Biochemist: The target is a tautomerase/MIF superfamily protein from a flowering plant: MPCLNLSTNVNLDGVDTSSILSEASSTVAKIIGKPENYVMIVLKGSVPMSFGGTEDPAAYGELVSIGGLNADVNKKLSAAVSAILETKLSVPKSRFFLKFYDTKDHQSQEYAQCLHALHQHY

The starting binder is a nanobody, numbered sequentially along its chain: DVQLVESGGGVVQPGGSLRLSCVASGYTFSIYAIGWYRQAPGKEREKVAHINYSGDADYADSAKGRFTISRDESKNTVYLQMNSLRPEDTAAYYCRALLRRTLRFYWGQGTLVTVSS

This is the structural model for those sequences.
């Protein structure tokens, strides 16, 4: 079950967030090769955030998946998700970080808390 | 904050040209990104062109080669030069800015472009 948790300092008031969620969901499903019914996208705006000493537009994400992640997939996900955020929210690709967790053991306690990772703020 | 006022819309024949203007007032030095969107009747609003954070222009596929975005900082104005206009370019055109100070998007009220014989 892929879970993508995105946080940005950009204010989402008046933004078409349904379009962002829809595009992110279909994109993650396609690249990982899993049914979209198993994809969760979380998007939070107005999160206090700095990078390189500035509070210019930025984003941070975590993607947790039960299998399906590797170096090639992770590069494609980083490129595709960063493109969505740049296009929709004007977040520079150079100011977006995406961390990946591949939980190959579904019964491991350290990977059983996908929802906890989605609710953690930095 | 910022106010954005679009102008330059109108009725033009296919193959014609229009130049849209978006005049910004308020905290214009705080603008992080600014660009043009359009919404045709019955369709979702879509990006046309914008000047990104580095000052480079970025275009939707439908606009490439026909439209040019530019900025005149001395007049706090962003332009959209539209050439070789087609009936499918008929839409309300909106200016949108992202301000660094507020991290919020601001929209203009729009200007109507109609391309018909």
């Amino acid at each position: 079950m892929p879970c993508l948790n995105l946080s940005t300092n950009v204010n989402l008031d008046g933004v078409d967030t349904s379009s962002i969620l829809s595009e992110a969901s279909s994109t993650v499903a396609k690249i990982i090769g899993k049914p979209e019914n198993y994809v969760m996208i979380v998007l939070k705006g107005s999160v206090p955030m700095s990078f390189g000493g500035t509070e210019d537009p930025a984003a941070y994400g975590e993607l947790v998946s039960i299998g399906g992640l590797n170096a090639d997939v992770n590069k494609k996900l980083s490129a595709a998700v960063s493109a969505i955020l740049e296009t929709k929210l004007s977040v520079p690709k150079s100011r977006f970080f995406l961390k990946f967790y591949d939980t190959k053991d579904h019964q491991s306690q350290e990977y059983a808390q996908c929802l906890h990772a989605l609710h953690q703020h930095y | 904050d910022v106010q954005l006022v679009e102008s330059g819309g109108g009725v033009v024949q296919p193959g014609g040209s229009l130049r849209l203007s978006c005049v910004a007032s308020g905290y214009t030095f705080s603008i992080y990104a600014i660009g043009w969107y359009r919404q045709a009747p019955g369709k979702e609003r879509e990006k046309v062109a914008h000047i990104n954070y580095s000052g480079d222009a970025d275009y939707a596929d439908s606009a490439k080669g026909r439209f040019t975005i530019s900025r005149d900082e001395s007049k706090n104005t962003v332009y959209l030069q539209m050439n070789s206009l087609r009936p499918e370019d008929t839409a309300a055109y909106y200016c949108r800015a992202l301000l660094r100070r507020t991290l919020r998007f601001y929209w203009g009220q729009g200007t109507l472009v109609t391309v018909s014989s």

Where do they meet?

Structural biologist: At the target's helical stretch Glu86 to Leu89 and nearby loop residues, including Asn9 to Asn11, Asp13, Val15, Glu55 to Pro57 and Ser90 to Pro92. The site mixes acidic side chains with hydrophobic patches. Every structure and effect on binding here is computed, not measured.

Biochemist: Suppose we introduce Y32L+A33N+Y53W+L103N into the nanobody. What happens to binding?

Structural biologist: It is predicted to fall sharply. In the parent sequence, our best so far, Tyr32 in CDR1 rests against the target's Asp56, Pro57 and Pro92, and Ala33 grazes Ser90. Tyr53 in CDR2 meets Pro92, while Leu103 in CDR3 lies against Asn9 and Pro57, with a backbone hydrogen bond to Asn11. The mutant has no reliable placement, so no single edit can be blamed.

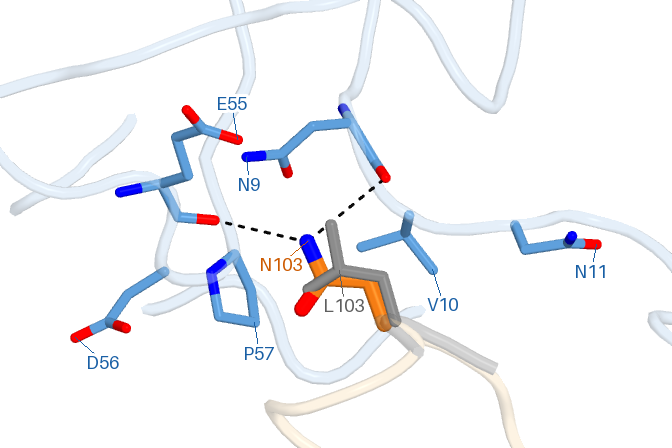
L103N near the target's Asn9, Asn11 and Pro57, with the old side chain gray, the new one orange and target residues blue. In every panel, a dashed line is a polar contact in that particular model; the description keeps to bonds found in a majority of the models.

Biochemist: Does R104H+F105T improve binding?

Structural biologist: No, predicted binding is much worse. In CDR3, Arg104 forms a salt bridge with the target's Asp13, and Phe105 covers its Val10, Val15 and Leu89. Small, polar threonine probably suits that hydrophobic patch poorly, though the mutant's geometry is too uncertain to tell.

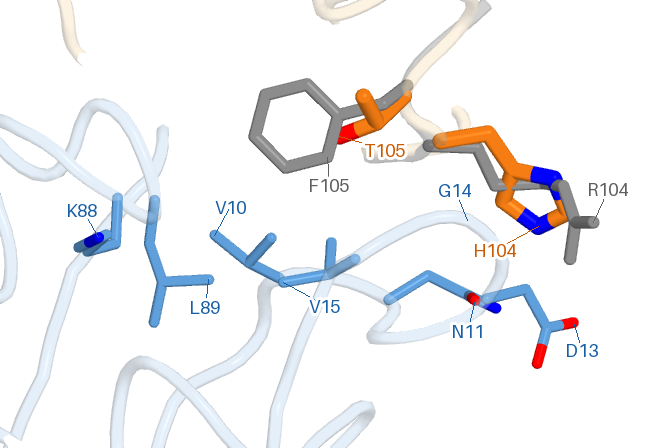
F105T and R104H beside the target's Asp13, Val15 and Leu89.

Biochemist: Any binding penalty from Y32R+R104N?

Structural biologist: Yes, a large predicted one, with no dependable docking. The binder gives up the arginine that pairs with Asp13 and the ring that lies against the target's prolines. Flexible, charged Arg32 may be a poor substitute for that flat surface.

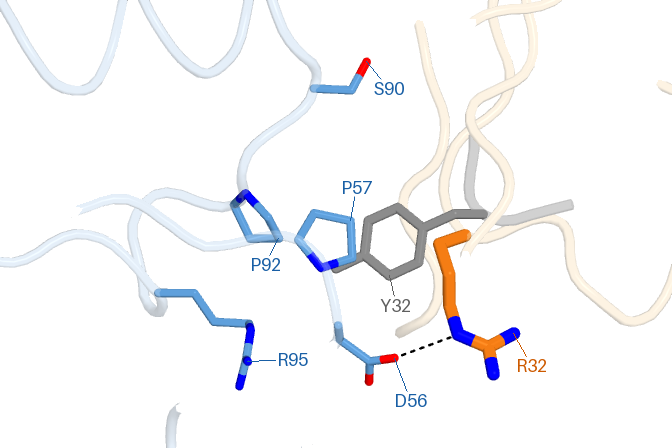
Y32R near the target's Asp56, Pro57 and Pro92.

Biochemist: True or false: compared with the parent sequence, Y53F+R100Q changes binding very little.

Structural biologist: False; it deteriorates in the prediction. Phe53 still touches the target's Pro92, but in CDR3, neutral Gln100 loses the salt bridge and packing that Arg100 has with Asp56. That is the likelier cause, and a new hydrogen bond from the binder's Arg96 to the Lys88 backbone apparently cannot compensate.

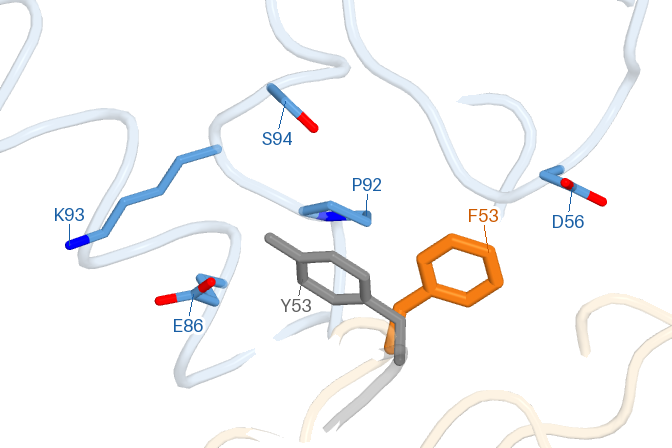
Y53F near the target's Glu86 and Pro92.

Biochemist: Is D58S+L103K favourable or unfavourable?

Structural biologist: Favourable, as modelled, so this becomes the parent sequence. Lys103 keeps leucine's contacts and adds a hydrogen bond to the backbone of the target's Glu55, plausibly because its long chain can pack while its amine donates. Position 58 in CDR2 has no stable contact either way. In the framework, Lys47 gains a bond to the target's Thr87 backbone, and Glu44 no longer sits near the like-charged Asp16, so the credit may be shared.

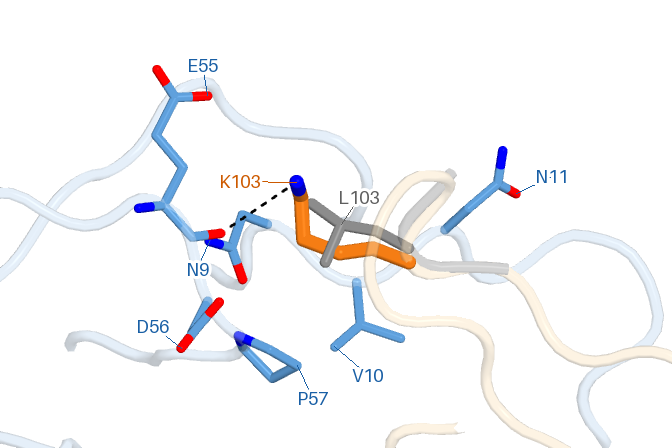
L103K beside the target's Asn9, Asn11, Glu55 and Pro57.

Biochemist: What happens with Y32F+Y53S+S54E+F105I?

Structural biologist: Predicted binding stays put, and the parent sequence stands. Phe32 keeps tyrosine's contacts. Ser53 loses Tyr53's hold on the target's Glu86 and Pro92, position 54 stays out of contact, and Ile105 retains only Leu89. New bonds from the binder's Tyr37 and Arg96 to the helix backbone may offset these losses and that of the Lys47 bond.

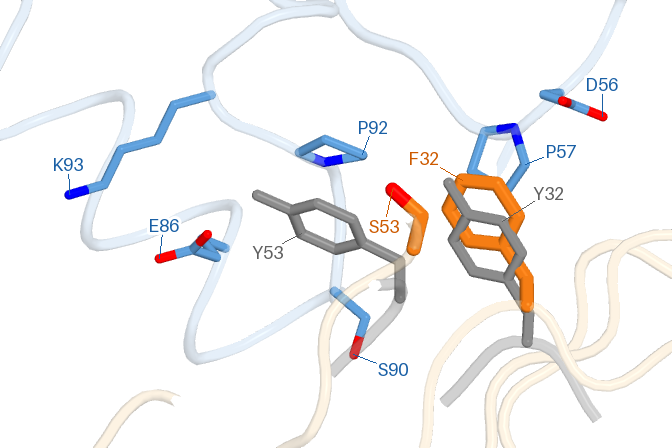
Y32F and Y53S near the target's Pro57, Glu86 and Pro92.

Biochemist: Does Y32F+R104N improve binding?

Structural biologist: No, it is predicted to be roughly neutral. Phe32 again packs like tyrosine, while Asn104 trades the Asp13 salt bridge for a hydrogen bond to the target's Asn11. This is informative: Y32R+R104N fares far worse, which points to Arg32 as the problem there, although the parent sequence has since changed.

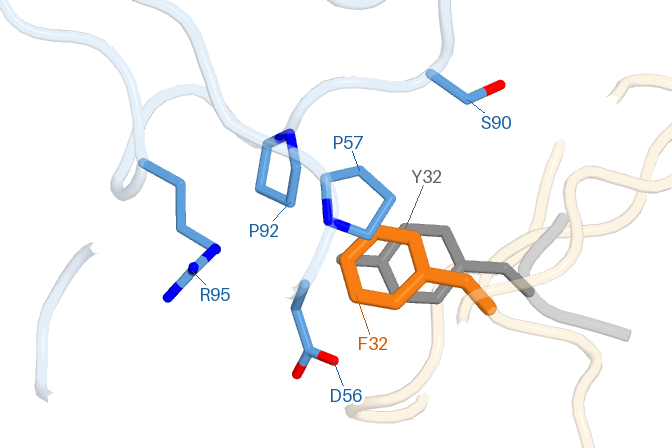
Y32F against the target's Asp56, Pro57 and Pro92.

Biochemist: Any penalty from Y32F+A33V+L99G+F105L?

Structural biologist: None; it's a predicted bonus, and all four edits carry forward. Larger Val33 packs against the target's Ser90, which alanine only brushes. Phe32 holds its contacts, Gly99 in CDR3 skims Pro57, and Leu105 keeps just Leu89. The binder's Lys47 swaps its Thr87 bond for a salt bridge with Glu86, His50 also meets Glu86, and Tyr37 bonds to the Thr87 backbone. A better fit along the helix may outweigh lost packing on Pro57 and Pro92 by Lys103 and Tyr53.

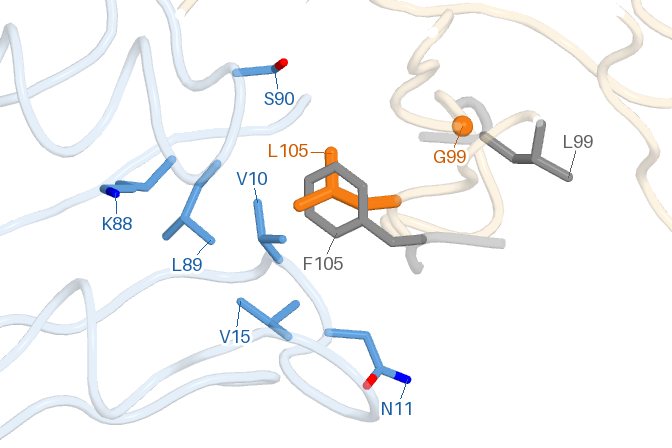
F105L and L99G with the target's Val10, Leu89 and Ser90.

Biochemist: True or false: F32I+V33L+K103T+L105E changes binding very little.

Structural biologist: False; predicted binding deteriorates badly, and no convincing complex emerges. The edits remove the ring at 32, enlarge the residue facing the target's Ser90, drop the lysine reaching Glu55 and put a charge where leucine meets Leu89. Any of these could contribute.

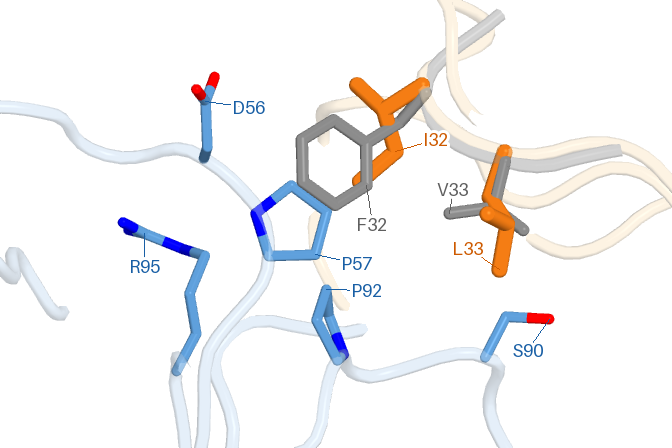
F32I and V33L laid onto the parent sequence's pose, near the target's Pro57, Ser90 and Pro92.

Biochemist: Is F32Y+R96G+R100Y+L105P favourable or unfavourable?

Structural biologist: Strongly unfavourable in the prediction, with no trustworthy placement. Tyrosine is already tolerated at 32, so suspicion falls elsewhere. Arg96 in CDR3 hydrogen-bonds to the target's Ser90 and the backbone of Thr87 and Lys88, which a glycine cannot reproduce. Tyr100 lacks the charge for Asp56, and Pro105 may distort the loop.

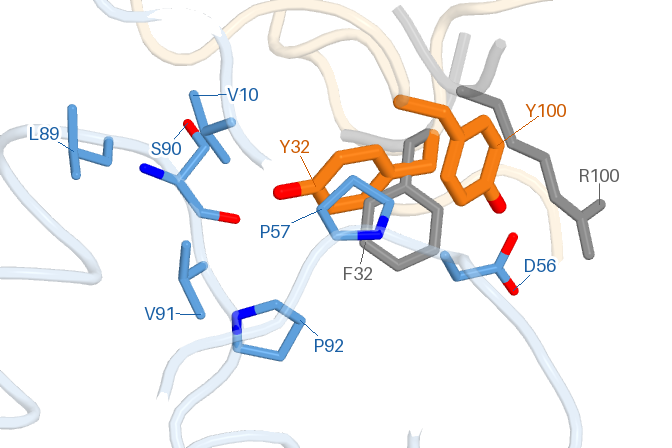
R100Y and F32Y laid onto the parent sequence's pose, near the target's Asp56, Pro57 and Pro92.

Biochemist: Suppose we introduce R104K+L105A. What happens?

Structural biologist: Binding is expected to drop steeply. Lys104 only grazes the target's Asn11 and Asp13, and Ala105 no longer reaches Leu89. The binder's Val33 also leaves Ser90, and Arg96 loses Thr87. Since asparagine is tolerated at 104, the missing hydrophobic bulk at 105 is the stronger suspect.

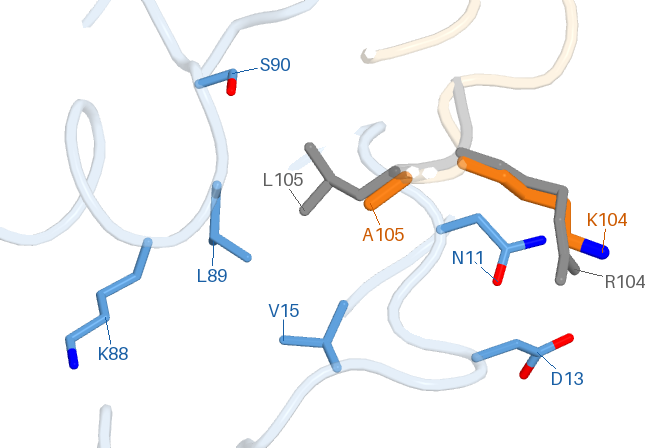
R104K and L105A near the target's Asn11, Asp13 and Leu89.

Biochemist: Does N52S+S54E+A57I+R104T improve binding?

Structural biologist: No, it's about neutral as modelled, so we keep the parent sequence. The three CDR2 positions make no lasting contact before or after. Thr104 loses the salt bridge to the target's Asp13 and scarcely reaches Asn11, again suggesting that this bridge is dispensable.

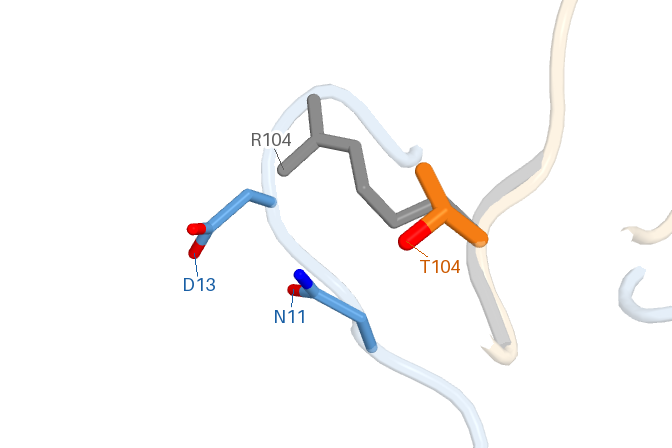
R104T near the target's Asn11 and Asp13.

Biochemist: Any penalty from R96Y+R104S?

Structural biologist: Yes, a heavy predicted penalty. Ser104 loses Asp13 but hydrogen-bonds to the target's Asn11, much like the tolerated asparagine. Tyr96, however, gives up arginine's bonds to Thr87, Lys88 and Ser90. That probably matters more: backbone carbonyls exposed at a helix end suit arginine's positive charge and multiple donors.

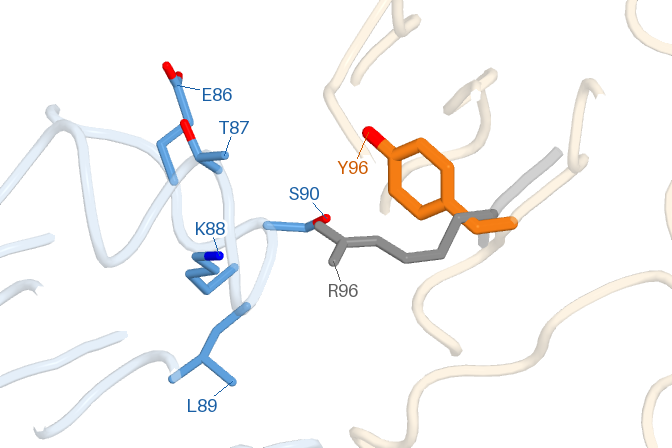
R96Y beside the target's Thr87, Lys88 and Ser90.

Biochemist: True or false: H50M+R100H changes binding very little.

Structural biologist: False; modelled binding deteriorates. Met50 in CDR2 keeps the target's Glu86 and adds Ser90. His100 still touches Asp56, but an ordinary hydrogen bond replaces the salt bridge. Histidine is shorter and mostly uncharged, which may explain the loss, though Met50 could contribute.

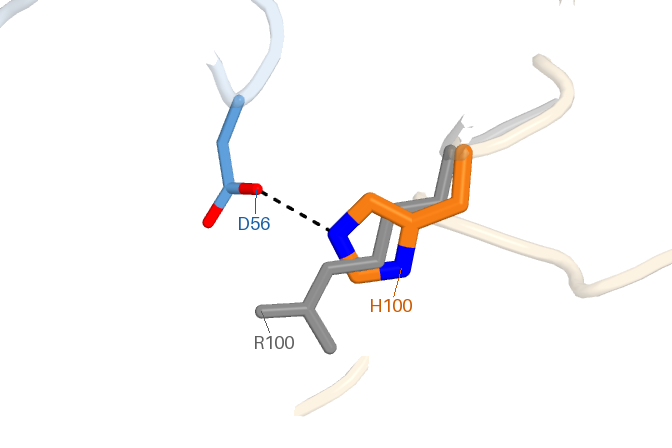
R100H next to the target's Asp56.

Biochemist: Is R100K+L105W favourable or unfavourable?

Structural biologist: Very unfavourable, by prediction. Lys100 touches the target's Asp56 without forming the salt bridge, so charge alone seems insufficient. Trp105 spreads over Val15, Leu89 and Ser90, and Tyr53 regains Glu86 and Pro92. Yet Phe32 loses Asp56, Tyr37 loses Thr87, and Lys47 loses its bridge to Glu86. The bulky indole may shift the binder.

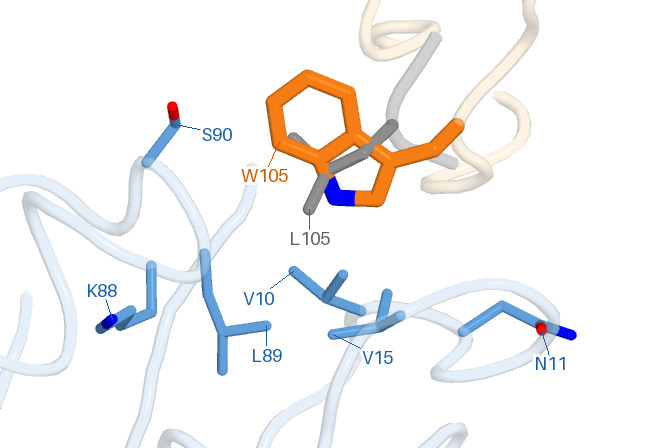
L105W near the target's Val15, Leu89 and Ser90.

Biochemist: What happens with N52T+A57L?

Structural biologist: Predicted binding increases, and both edits are kept. Neither CDR2 position holds a contact with the target before or after, and the only gain is the binder's Phe32 meeting Arg95. The loop may be subtly reshaped, but the contacts don't really explain the improvement.

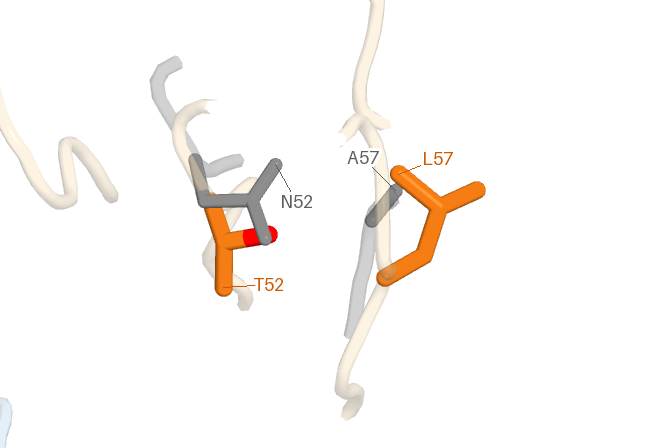
N52T and A57L, with no target residue close enough to be drawn.

Biochemist: Which design is best overall?

Structural biologist: That mutant, which carries Y32F+A33V+N52T+A57L+D58S+L99G+L103K+F105L. It has a confidently modelled interface and is predicted to bind far better than the start: DVQLVESGGGVVQPGGSLRLSCVASGYTFSIFVIGWYRQAPGKEREKVAHITYSGDLSYADSAKGRFTISRDESKNTVYLQMNSLRPEDTAAYYCRALGRRTKRLYWGQGTLVTVSS

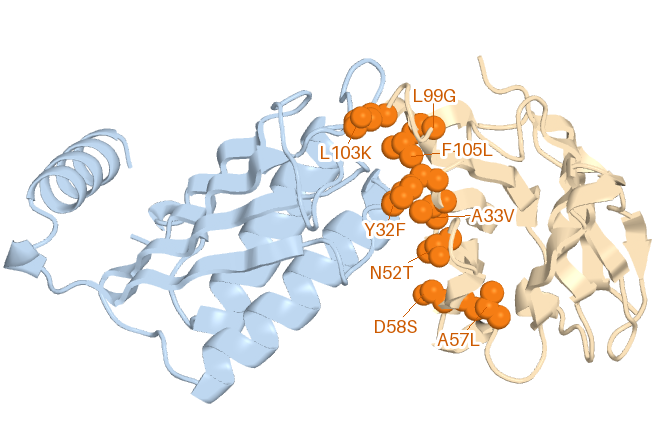
The whole final complex, with the target pale blue, the binder pale orange and side chains that differ from the start as orange spheres.

Biochemist: So what does this target want from a binder?

Structural biologist: The predictions favour arginine at binder position 96 for the backbone at the helix end, and at 100 for Asp56. They favour an aromatic ring at 32 against Pro57 and Pro92, and a medium-sized hydrophobic residue at 105 against Leu89. Lys103 reaching Glu55 and Val33 meeting Ser90 both belong to improved designs. The binder's Tyr37, Lys47 and His50 support the helix contact, while Leu98 packs on the target's Val10, Pro57 and Ser90. Position 104 appears more forgiving, despite its salt bridge.

The predictions argue against replacing Arg96 or Arg100, losing the ring at 32, or making 105 tiny, polar, proline or as bulky as tryptophan. Every mutant combines edits, so these preferences remain inferences.